Design review of a minibinder against a DUF2380 domain-containing protein

A loop leucine, ringed by several binder side chains, was the most distinctive residue of this site on a DUF2380 domain-containing protein from Pseudomonadota.

Target sequence: MATGPALADDHQVAVFGFELIDSSLEGSMMGKDEAQQARLARMAPQLREAIADLGGYEIVDVARVQPKADASNLQSCGNCALTFAREVGADIAVVGTVQKVSNLILNINAYAFDVETGKPLARGSADIRSNTDESWERGLRYLFKNTLMKQLEAAR

Starting 91-residue minibinder: SRRERLERMKEKLVEEFRKMFREEGLEEKFREFEEKLRKAGDLDEVIMLYEEALKKYIPKSFRRILKRVLALEEEFIELYEEEAAEKEANQ

Computed backbone of the complex, before any changes:
Amino acid sequence: MATGPALADDHQVAVFGFELIDSSLEGSMMGKDEAQQARLARMAPQLREAIADLGGYEIVDVARVQPKADASNLQSCGNCALTFAREVGADIAVVGTVQKVSNLILNINAYAFDVETGKPLARGSADIRSNTDESWERGLRYLFKNTLMKQLEAAR
Amino acid sequence: SRRERLERMKEKLVEEFRKMFREEGLEEKFREFEEKLRKAGDLDEVIMLYEEALKKYIPKSFRRILKRVLALEEEFIELYEEEAAEKEANQ
């Protein structure tokens, strides 16, 4: 099955795993935080579900390119996220970070780009003040509803 | 009340940071921190002042006081999550 007609207005969206930027004092002194790593790993799945729930977007499986994304610094690799997204047939690439200053000061960022043109379609940010499962989930939900969702709908 | 819990947290922070600033020989800077803290009107402002003071004035003793810092942060987290839950319940 080489081809089939795409649904009208369905966009193919690649959401890559979120990257941690840890500038905290305790992070430089402590070992790995397993719970924090699990929180980070849940960010992209949560965002994929939220985007899929909008309708008009289809989530593309990034599994075959995610190892390359993991080996890269998506924040400084130039356009490598767009290259990876193109490889999996996406129209939209979504990348994100969690910046940790301390267990009380974290910031979630997410960015959506048009894969063909490289132009930004949406960006969102949310401050969170607690390094907990609840706060990371709540923060990403807030970021999506109050920024990304509105900007993605406006760009259609 | 939320106001009462915030004021108790401020009092605890003054107590702990007075000790930390004294250990660093920075009592004059502690007065500056204390003034800002007394004017803080919500939890976000208190958290930001707390983090600024740790990084600006107490970085060389941070390793020595890490256990106390983590204990304070647990109290901030508890208060923050209680406020978040109250806001959700009231909406």
């Amino acid at each position: 099955m080489a081809t089939g007609p795409a649904l009208a207005d369905d966009h193919q969206v690649a959401v890559f795993g979120f990257e941690l930027i840890d500038s905290s004092l305790e992070g430089s002194m402590m070992g790995k935080d397993e719970a924090q790593q699990a929180r980070l790993a849940r960010m992209a799945p949560q965002l994929r579900e939220a985007i899929a729930d909008l309708g008009g977007y289809e989530i593309v499986d990034v599994a075959r390119v995610q190892p390359k994304a993991d080996a890269s610094n998506l924040q400084s690799c130039g356009n490598c996220a767009l290259t990876f997204a193109r490889e999996v047939g996406a129209d939209i690439a979504v990348v994100g970070t969690v910046q940790k200053v301390s267990n009380l000061i974290l910031n979630i960022n997410a960015y959506a780009f048009d894969v063909e043109t490289g132009k930004p379609l949406a960006r969102g940010s949310a401050d969170i003040r607690s390094n907990t499962d609840e706060s990371w989930e709540r923060g990403l939900r807030y970021l999506f509803k109050n920024t990304l969702m509105k900007q993605l709908e406006a760009a259609r | 009340s939320r106001r009462e819990r915030l004021e108790r947290m401020k009092e605890k922070l003054v107590e702990e940071f007075r000790k930390m600033f004294r250990e660093e020989g920075l009592e004059e800077k502690f007065r500056e921190f204390e003034e800002k803290l007394r004017k803080a009107g919500d939890l976000d402002e208190v958290i930001m002042l707390y983090e600024e003071a740790l990084k600006k004035y107490i970085p060389k003793s941070f390793r020595r006081i890490l256990k106390r810092v983590l204990a304070l942060e647990e109290e901030f987290i508890e208060l923050y999550e209680e406020e978040a839950a109250e806001k959700e319940a009231n909406q």

All structures and outcomes here were computed, and none was checked by experiment.

The binder's third and fourth helices met that leucine, target Leu104, and its neighbours. They also reached a polar stretch from Arg129 to Arg138 and a helical patch at Leu25, Glu26 and Met29. Each step mutated the working design, meaning the best binder so far, and was judged against it.

Step 1 combined D44S, I47R and F76E. Binder Asp44 had formed a salt bridge with target Arg129, Ile47 had touched target Leu104 and Arg129, and Phe76 had rested on Leu104. The predicted change in binding was a large decrease. The variant could not be placed reliably, perhaps because it put charges around a hydrophobic leucine while giving up a salt bridge.

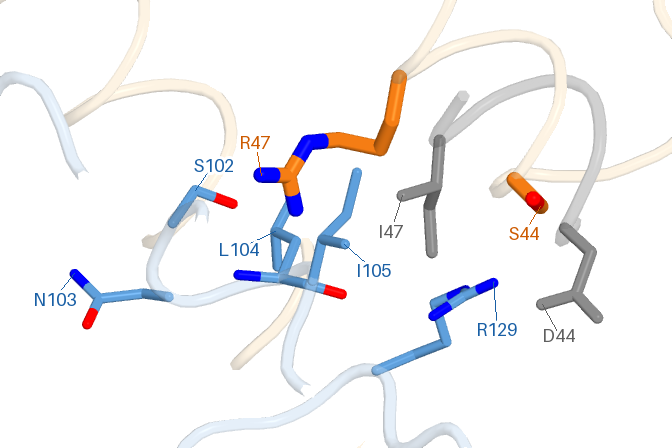
I47R and D44S overlaid on the earlier pose near target Leu104 and Arg129, with old side chains gray, new ones orange and target residues blue. Each close-up shows one of several predicted models, with close polar atoms joined by dashes; the text counts only contacts that most of the models share.

Step 2 paired I77L with Y80E in the fourth helix. Binder Ile77 had lain against target Leu104 and Ser130, and Tyr80 against target Arg129 and Ser130. As modelled, the pair appeared to impair binding severely, and no dependable arrangement emerged. Either the reshaped aliphatic side chain or the new acid could have disturbed the packing.

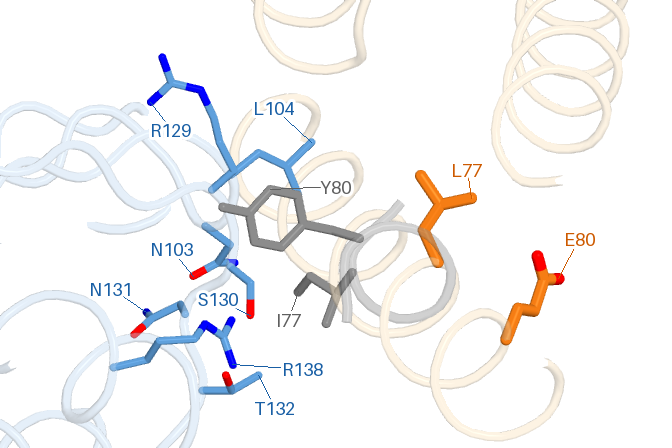
I77L and Y80E overlaid on the earlier pose near target Leu104, Arg129 and Ser130.

Step 3 made F76L alone, where the binder's aromatic ring had met target Leu104. The change lowered predicted affinity and left the binder's position uncertain. Leucine kept the position hydrophobic, so the ring's size or flat face probably mattered too.

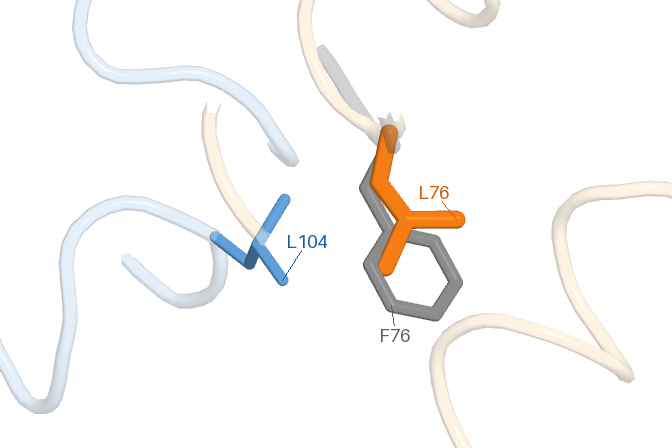
F76L beside target Leu104.

Step 4 introduced Y50I and F62Y. Binder Tyr50 had leaned on target Leu104, while Phe62 had covered target Leu25, Glu26 and Met29. Relative to the working design, computed affinity fell sharply, with no well-defined complex. Losing a ring beside Leu104 or adding a hydroxyl at a largely hydrophobic patch might each have been costly.

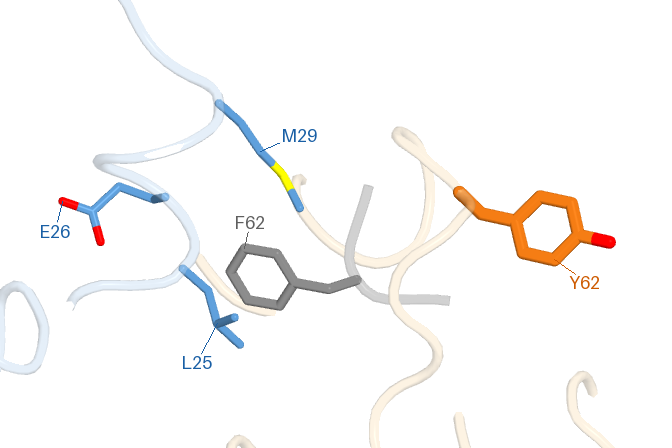
F62Y overlaid on the earlier pose near target Leu25, Glu26 and Met29.

Step 5 isolated Y80E, replacing the binder tyrosine that lay along target Arg129 and Ser130. The expected effect was much weaker binding, and the binder found no settled position. This mutation could therefore account for step 2 unaided. An acid near an arginine might have looked attractive, but nonpolar contact apparently counted for more here.

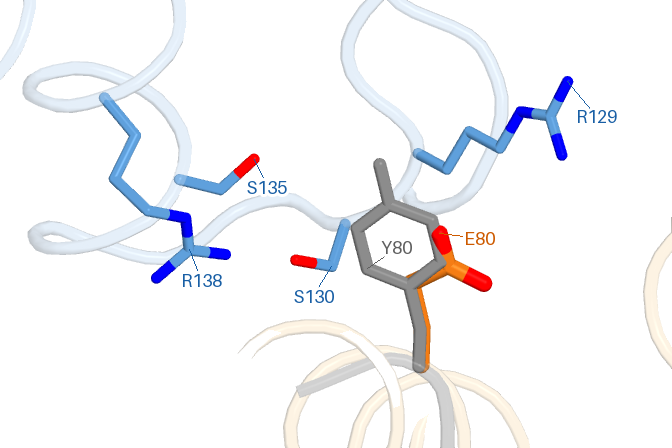
Y80E with target Arg129, Ser130 and Arg138.

Step 6 brought together K55Y, L66S and K87A. Binder Lys55 had grazed target Ser23, Leu25 and Val101, Leu66 had brushed target Glu26 and Met30, and Lys87 had lacked a consistent partner. In this variant the modelled association was stronger, and it became the working design. Tyr55 settled against target Leu25 and Ser102, whereas Ser66 and Ala87 made no lasting contact. The added ring was a plausible cause, though it was not tested separately.

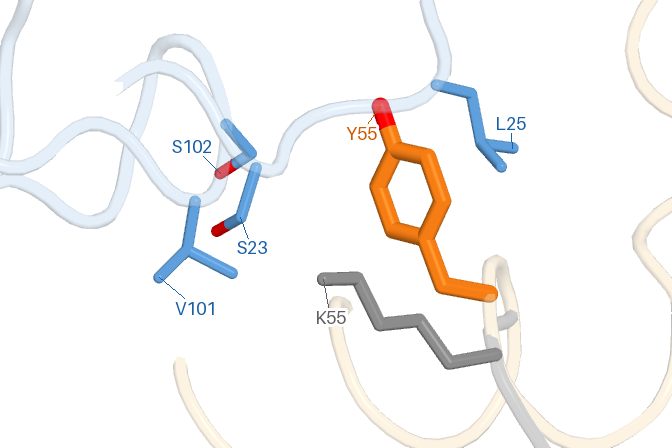
K55Y with target Ser23, Leu25, Val101 and Ser102.

Step 7 made E73D, shortening a binder acid that had hydrogen-bonded to target Asn103 and touched Leu104. The predicted change in binding was an increase, and the mutation was kept. Asp73 only skimmed those two residues in this model, so the contacts did not explain the gain.

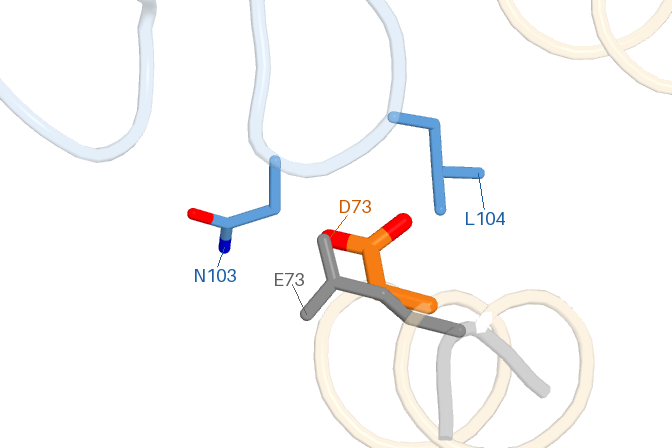
E73D beside target Asn103 and Leu104.

Step 8 combined E74D, F76L and Y80L. Binder Glu74 had made no regular contact, Phe76 had met target Leu104, and Tyr80 had met target Arg129 and Ser130. In the model, the trio appeared to impair binding greatly and gave no trustworthy placement. F76L, already unfavorable alone, was a reasonable suspect, leaving the roles of the other two open.

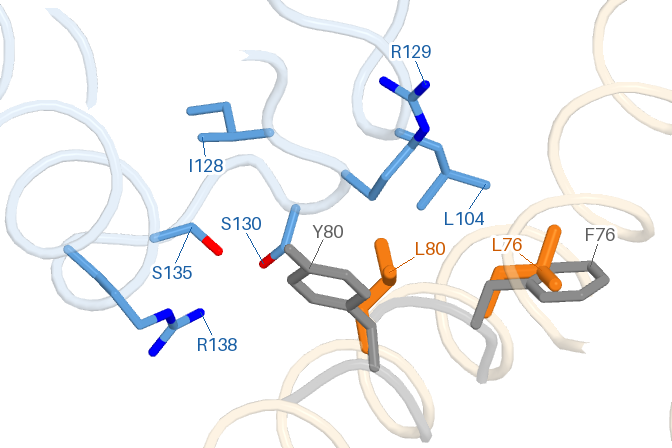
Y80L and F76L overlaid on the earlier pose near target Leu104, Arg129 and Ser130.

Step 9 paired I47V with S66L. Binder Ile47 had rested on target Leu104, and Ser66 had just reached target Met29. Together the changes raised predicted affinity, and both were carried forward. Val47 retained the Leu104 contact and the restored Leu66 pressed against target Glu26 and Met29, although binder Tyr80 lost touch with target Ser130. The larger nonpolar surface at position 66 may have helped, but its share could not be separated from the valine's.

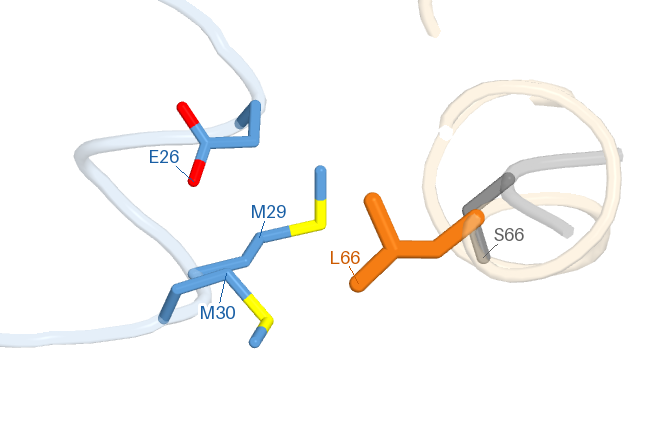
S66L with target Glu26, Met29 and Met30.

Step 10 introduced P59I, F62Y and E81M. Pro59, in a binder loop, had brushed target Leu25, and Phe62 had covered target Leu25, Glu26 and Met29. Binder Glu81 had hydrogen-bonded to target Ser130 and Thr132 and formed a salt bridge with Arg138. Against the working design, computed affinity dropped steeply, and the binding geometry was unresolved. Methionine could not replace those polar bonds, a likely cost, although F62Y had also featured in an earlier loss.

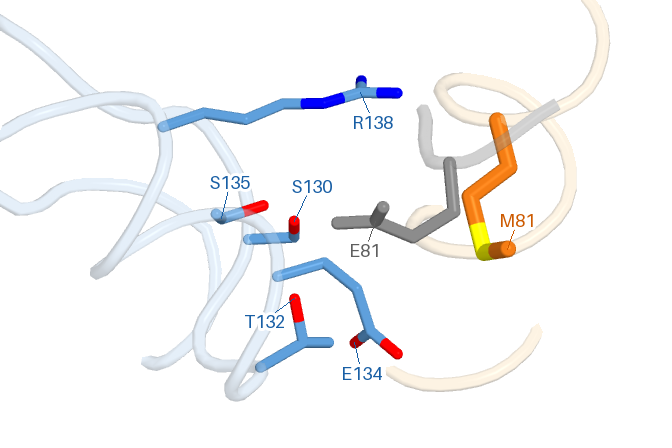
E81M with target Ser130, Thr132 and Arg138.

Step 11 made Y55K, E81F and E88K. Binder Tyr55 by then lay against target Ser24 and Leu25 and hydrogen-bonded to the backbone of Leu25 and Val101. Binder Glu81 had held target Ser130, Thr132 and Arg138, while Glu88 had grazed target Arg138 and Arg141. The expected effect was far weaker binding, with no reliable complex. Two sets of hydrogen bonds were probably sacrificed, and a lysine near two arginines may have added repulsion.

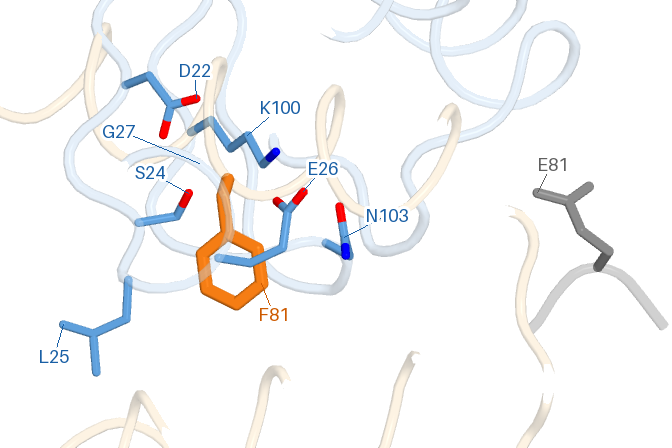
E81F overlaid on the earlier pose, with target Ser24, Leu25, Glu26 and Asn103 among the residues drawn.

Step 12 paired L54Y with R63Y. Binder Leu54 had made glancing contact with target Leu25, and Arg63 had lain against target Met29. In this variant the modelled association was much weaker than in the working design. The binder's placement was unclear, and two bulky rings may have crowded the helical patch.

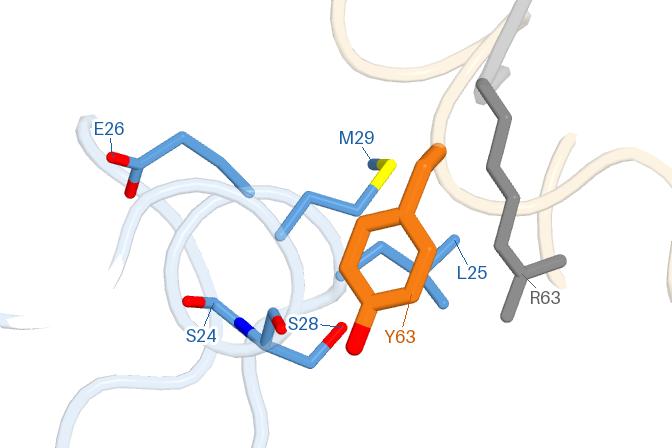
R63Y overlaid on the earlier pose near target Leu25 and Met29.

Step 13 combined D44N, L70M and E88K. Binder Asp44 had paired with target Arg129, Leu70 had touched target Glu26, and Glu88 had skimmed target Arg138 and Arg141. The predicted change in binding was a large decrease, without a credible bound arrangement. Removing two acids and adding a lysine plausibly suited this arginine-rich surface poorly, while the methionine's part remained unknown.

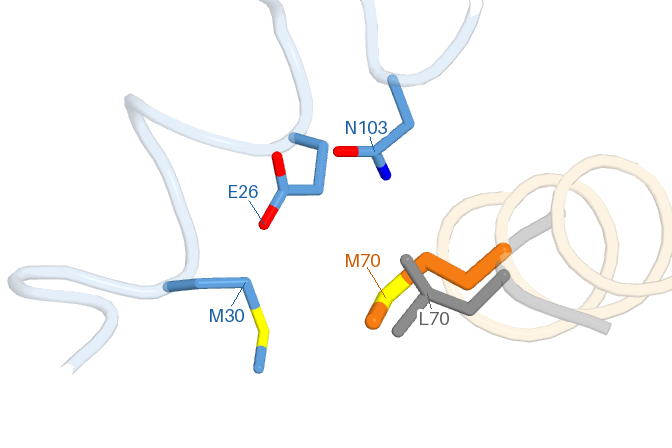
L70M overlaid on the earlier pose near target Glu26, Met30 and Asn103.

Step 14 introduced F62I and D73V. Binder Phe62 had covered target Leu25, Glu26 and Met29, and Asp73, in the current working design, touched and hydrogen-bonded to target Asn103. As modelled, the pair appeared to harm binding badly and left the interface undefined. Losing the ring or the hydrogen bond could have been responsible, as could placing two beta-branched residues in a helix.

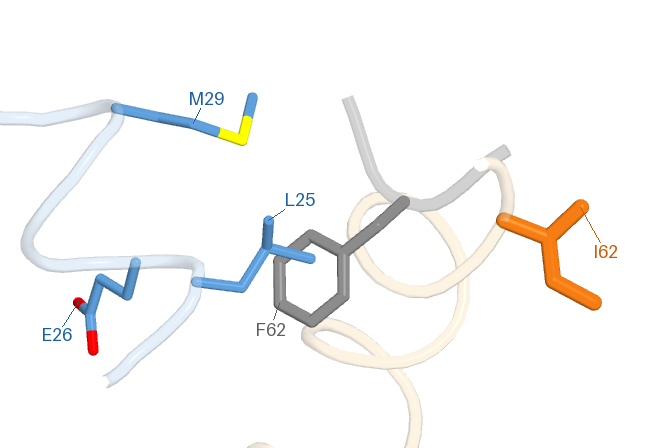
F62I with target Leu25, Glu26 and Met29.

Step 15 made E51V and Y55F in the third helix. Binder Glu51 had hydrogen-bonded to target Ser102 and touched Ile105, while Tyr55 had met target Ser24 and Leu25 and bonded to the backbone of Leu25 and Val101. These changes greatly reduced predicted affinity. Val51 still touched target Ser102 and Ile105, and Phe55 touched Leu25 and Val101, but the hydrogen bonds vanished and binder Leu66 lost target Glu26 and Met29. Packing alone seemed unable to replace at least one of the two polar groups.

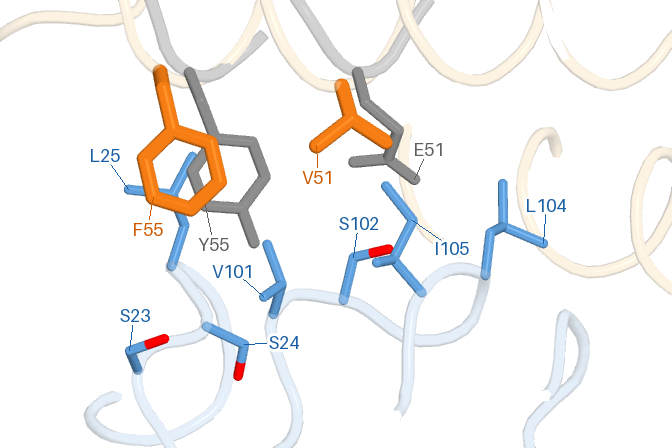
Y55F and E51V with target Leu25, Val101, Ser102 and Ile105.

Step 16 tested R63L, at the binder arginine lying against target Met29. Compared with the working design, computed affinity was far lower, and no clear docking position emerged. Along with step 12, this suggested that arginine's reach or charge mattered, although its one packing contact did not explain so large a loss.

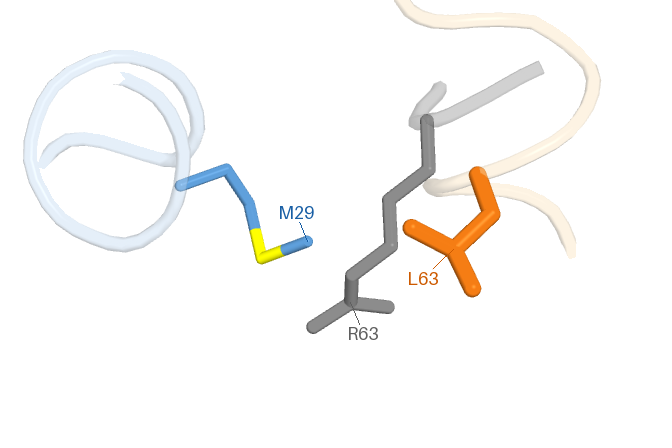
R63L beside target Met29.

Step 17 made L70N, where the binder leucine had rested on target Glu26. The expected effect was weaker binding. Asn70 merely brushed target Asn103, and binder Leu66 lost contact with target Met29. The polar side chain probably loosened the packing along this part of the helix.

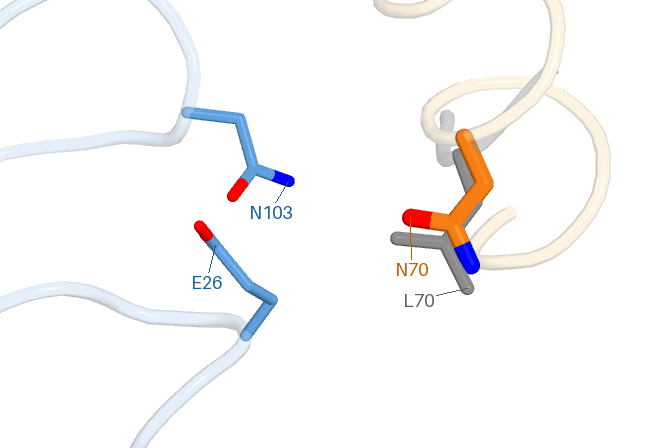
L70N with target Glu26 and Asn103.

Step 18 paired I65Y with Y80L. Binder Ile65 had lacked a persistent target contact, and Tyr80 had lain against target Arg129. In this variant the modelled association was stronger than in the working design, and both mutations were kept. Tyr65 still had no regular partner, Leu80 maintained the Arg129 contact, and binder Glu83 gained a salt bridge to that arginine. The smaller leucine may have made room for this pairing, though neither mutation was isolated. The gain came despite binder Asp73 approaching the like-charged target Glu26 and Leu66 losing target Met29.

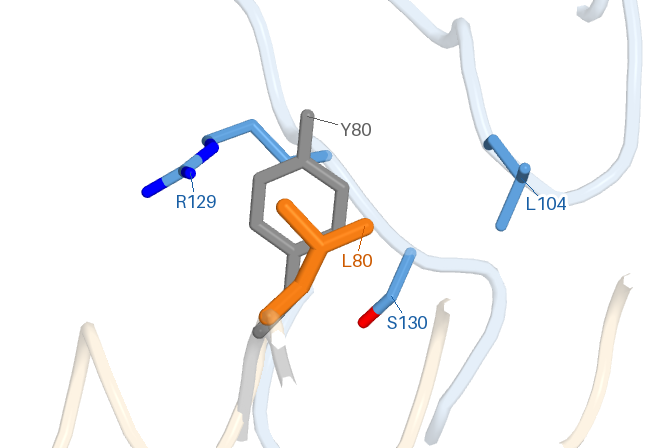
Y80L with target Leu104, Arg129 and Ser130.

That variant was the best overall and was predicted to bind far better than the start. It carried I47V, K55Y, I65Y, E73D, Y80L and K87A, with position 66 back to leucine.

Final sequence: SRRERLERMKEKLVEEFRKMFREEGLEEKFREFEEKLRKAGDLDEVVMLYEEALYKYIPKSFRRYLKRVLALDEEFIELLEEEAAEAEANQ

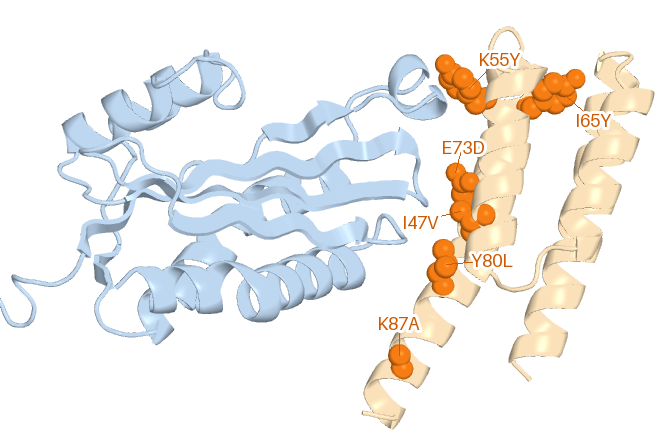
The final complex, with the target pale blue, the binder pale orange and side chains differing from the start as orange spheres.

The predictions favored a hydrophobic collar around target Leu104, built from binder Val47, Tyr50, Phe76 and Ile77, with phenylalanine preferred to leucine at 76. Beside it they favored hydrogen bonds from binder Glu51 to target Ser102 and from Asp73 to target Asn103. Binder Tyr55 also appeared useful, although it was not among the final model's main contacts. The target's patch from Leu25 to Met30 was best served by binder Phe62, Arg63, Leu66 and Leu70. Its arginine-rich stretch suited a side chain with nonpolar bulk at binder position 80, flanked by acids: Asp44 and Glu83 for target Arg129, and Glu81 for target Ser130 and Arg138.

The clearest changes to avoid, each predicted to weaken binding on its own, were F76L, Y80E, R63L and L70N. Less certainly, because the mutations came in groups, the predictions also disfavored putting charges into the collar, replacing binder Phe62, and stripping the hydrogen-bonding or acidic groups from binder positions 44, 51, 55, 73 and 81.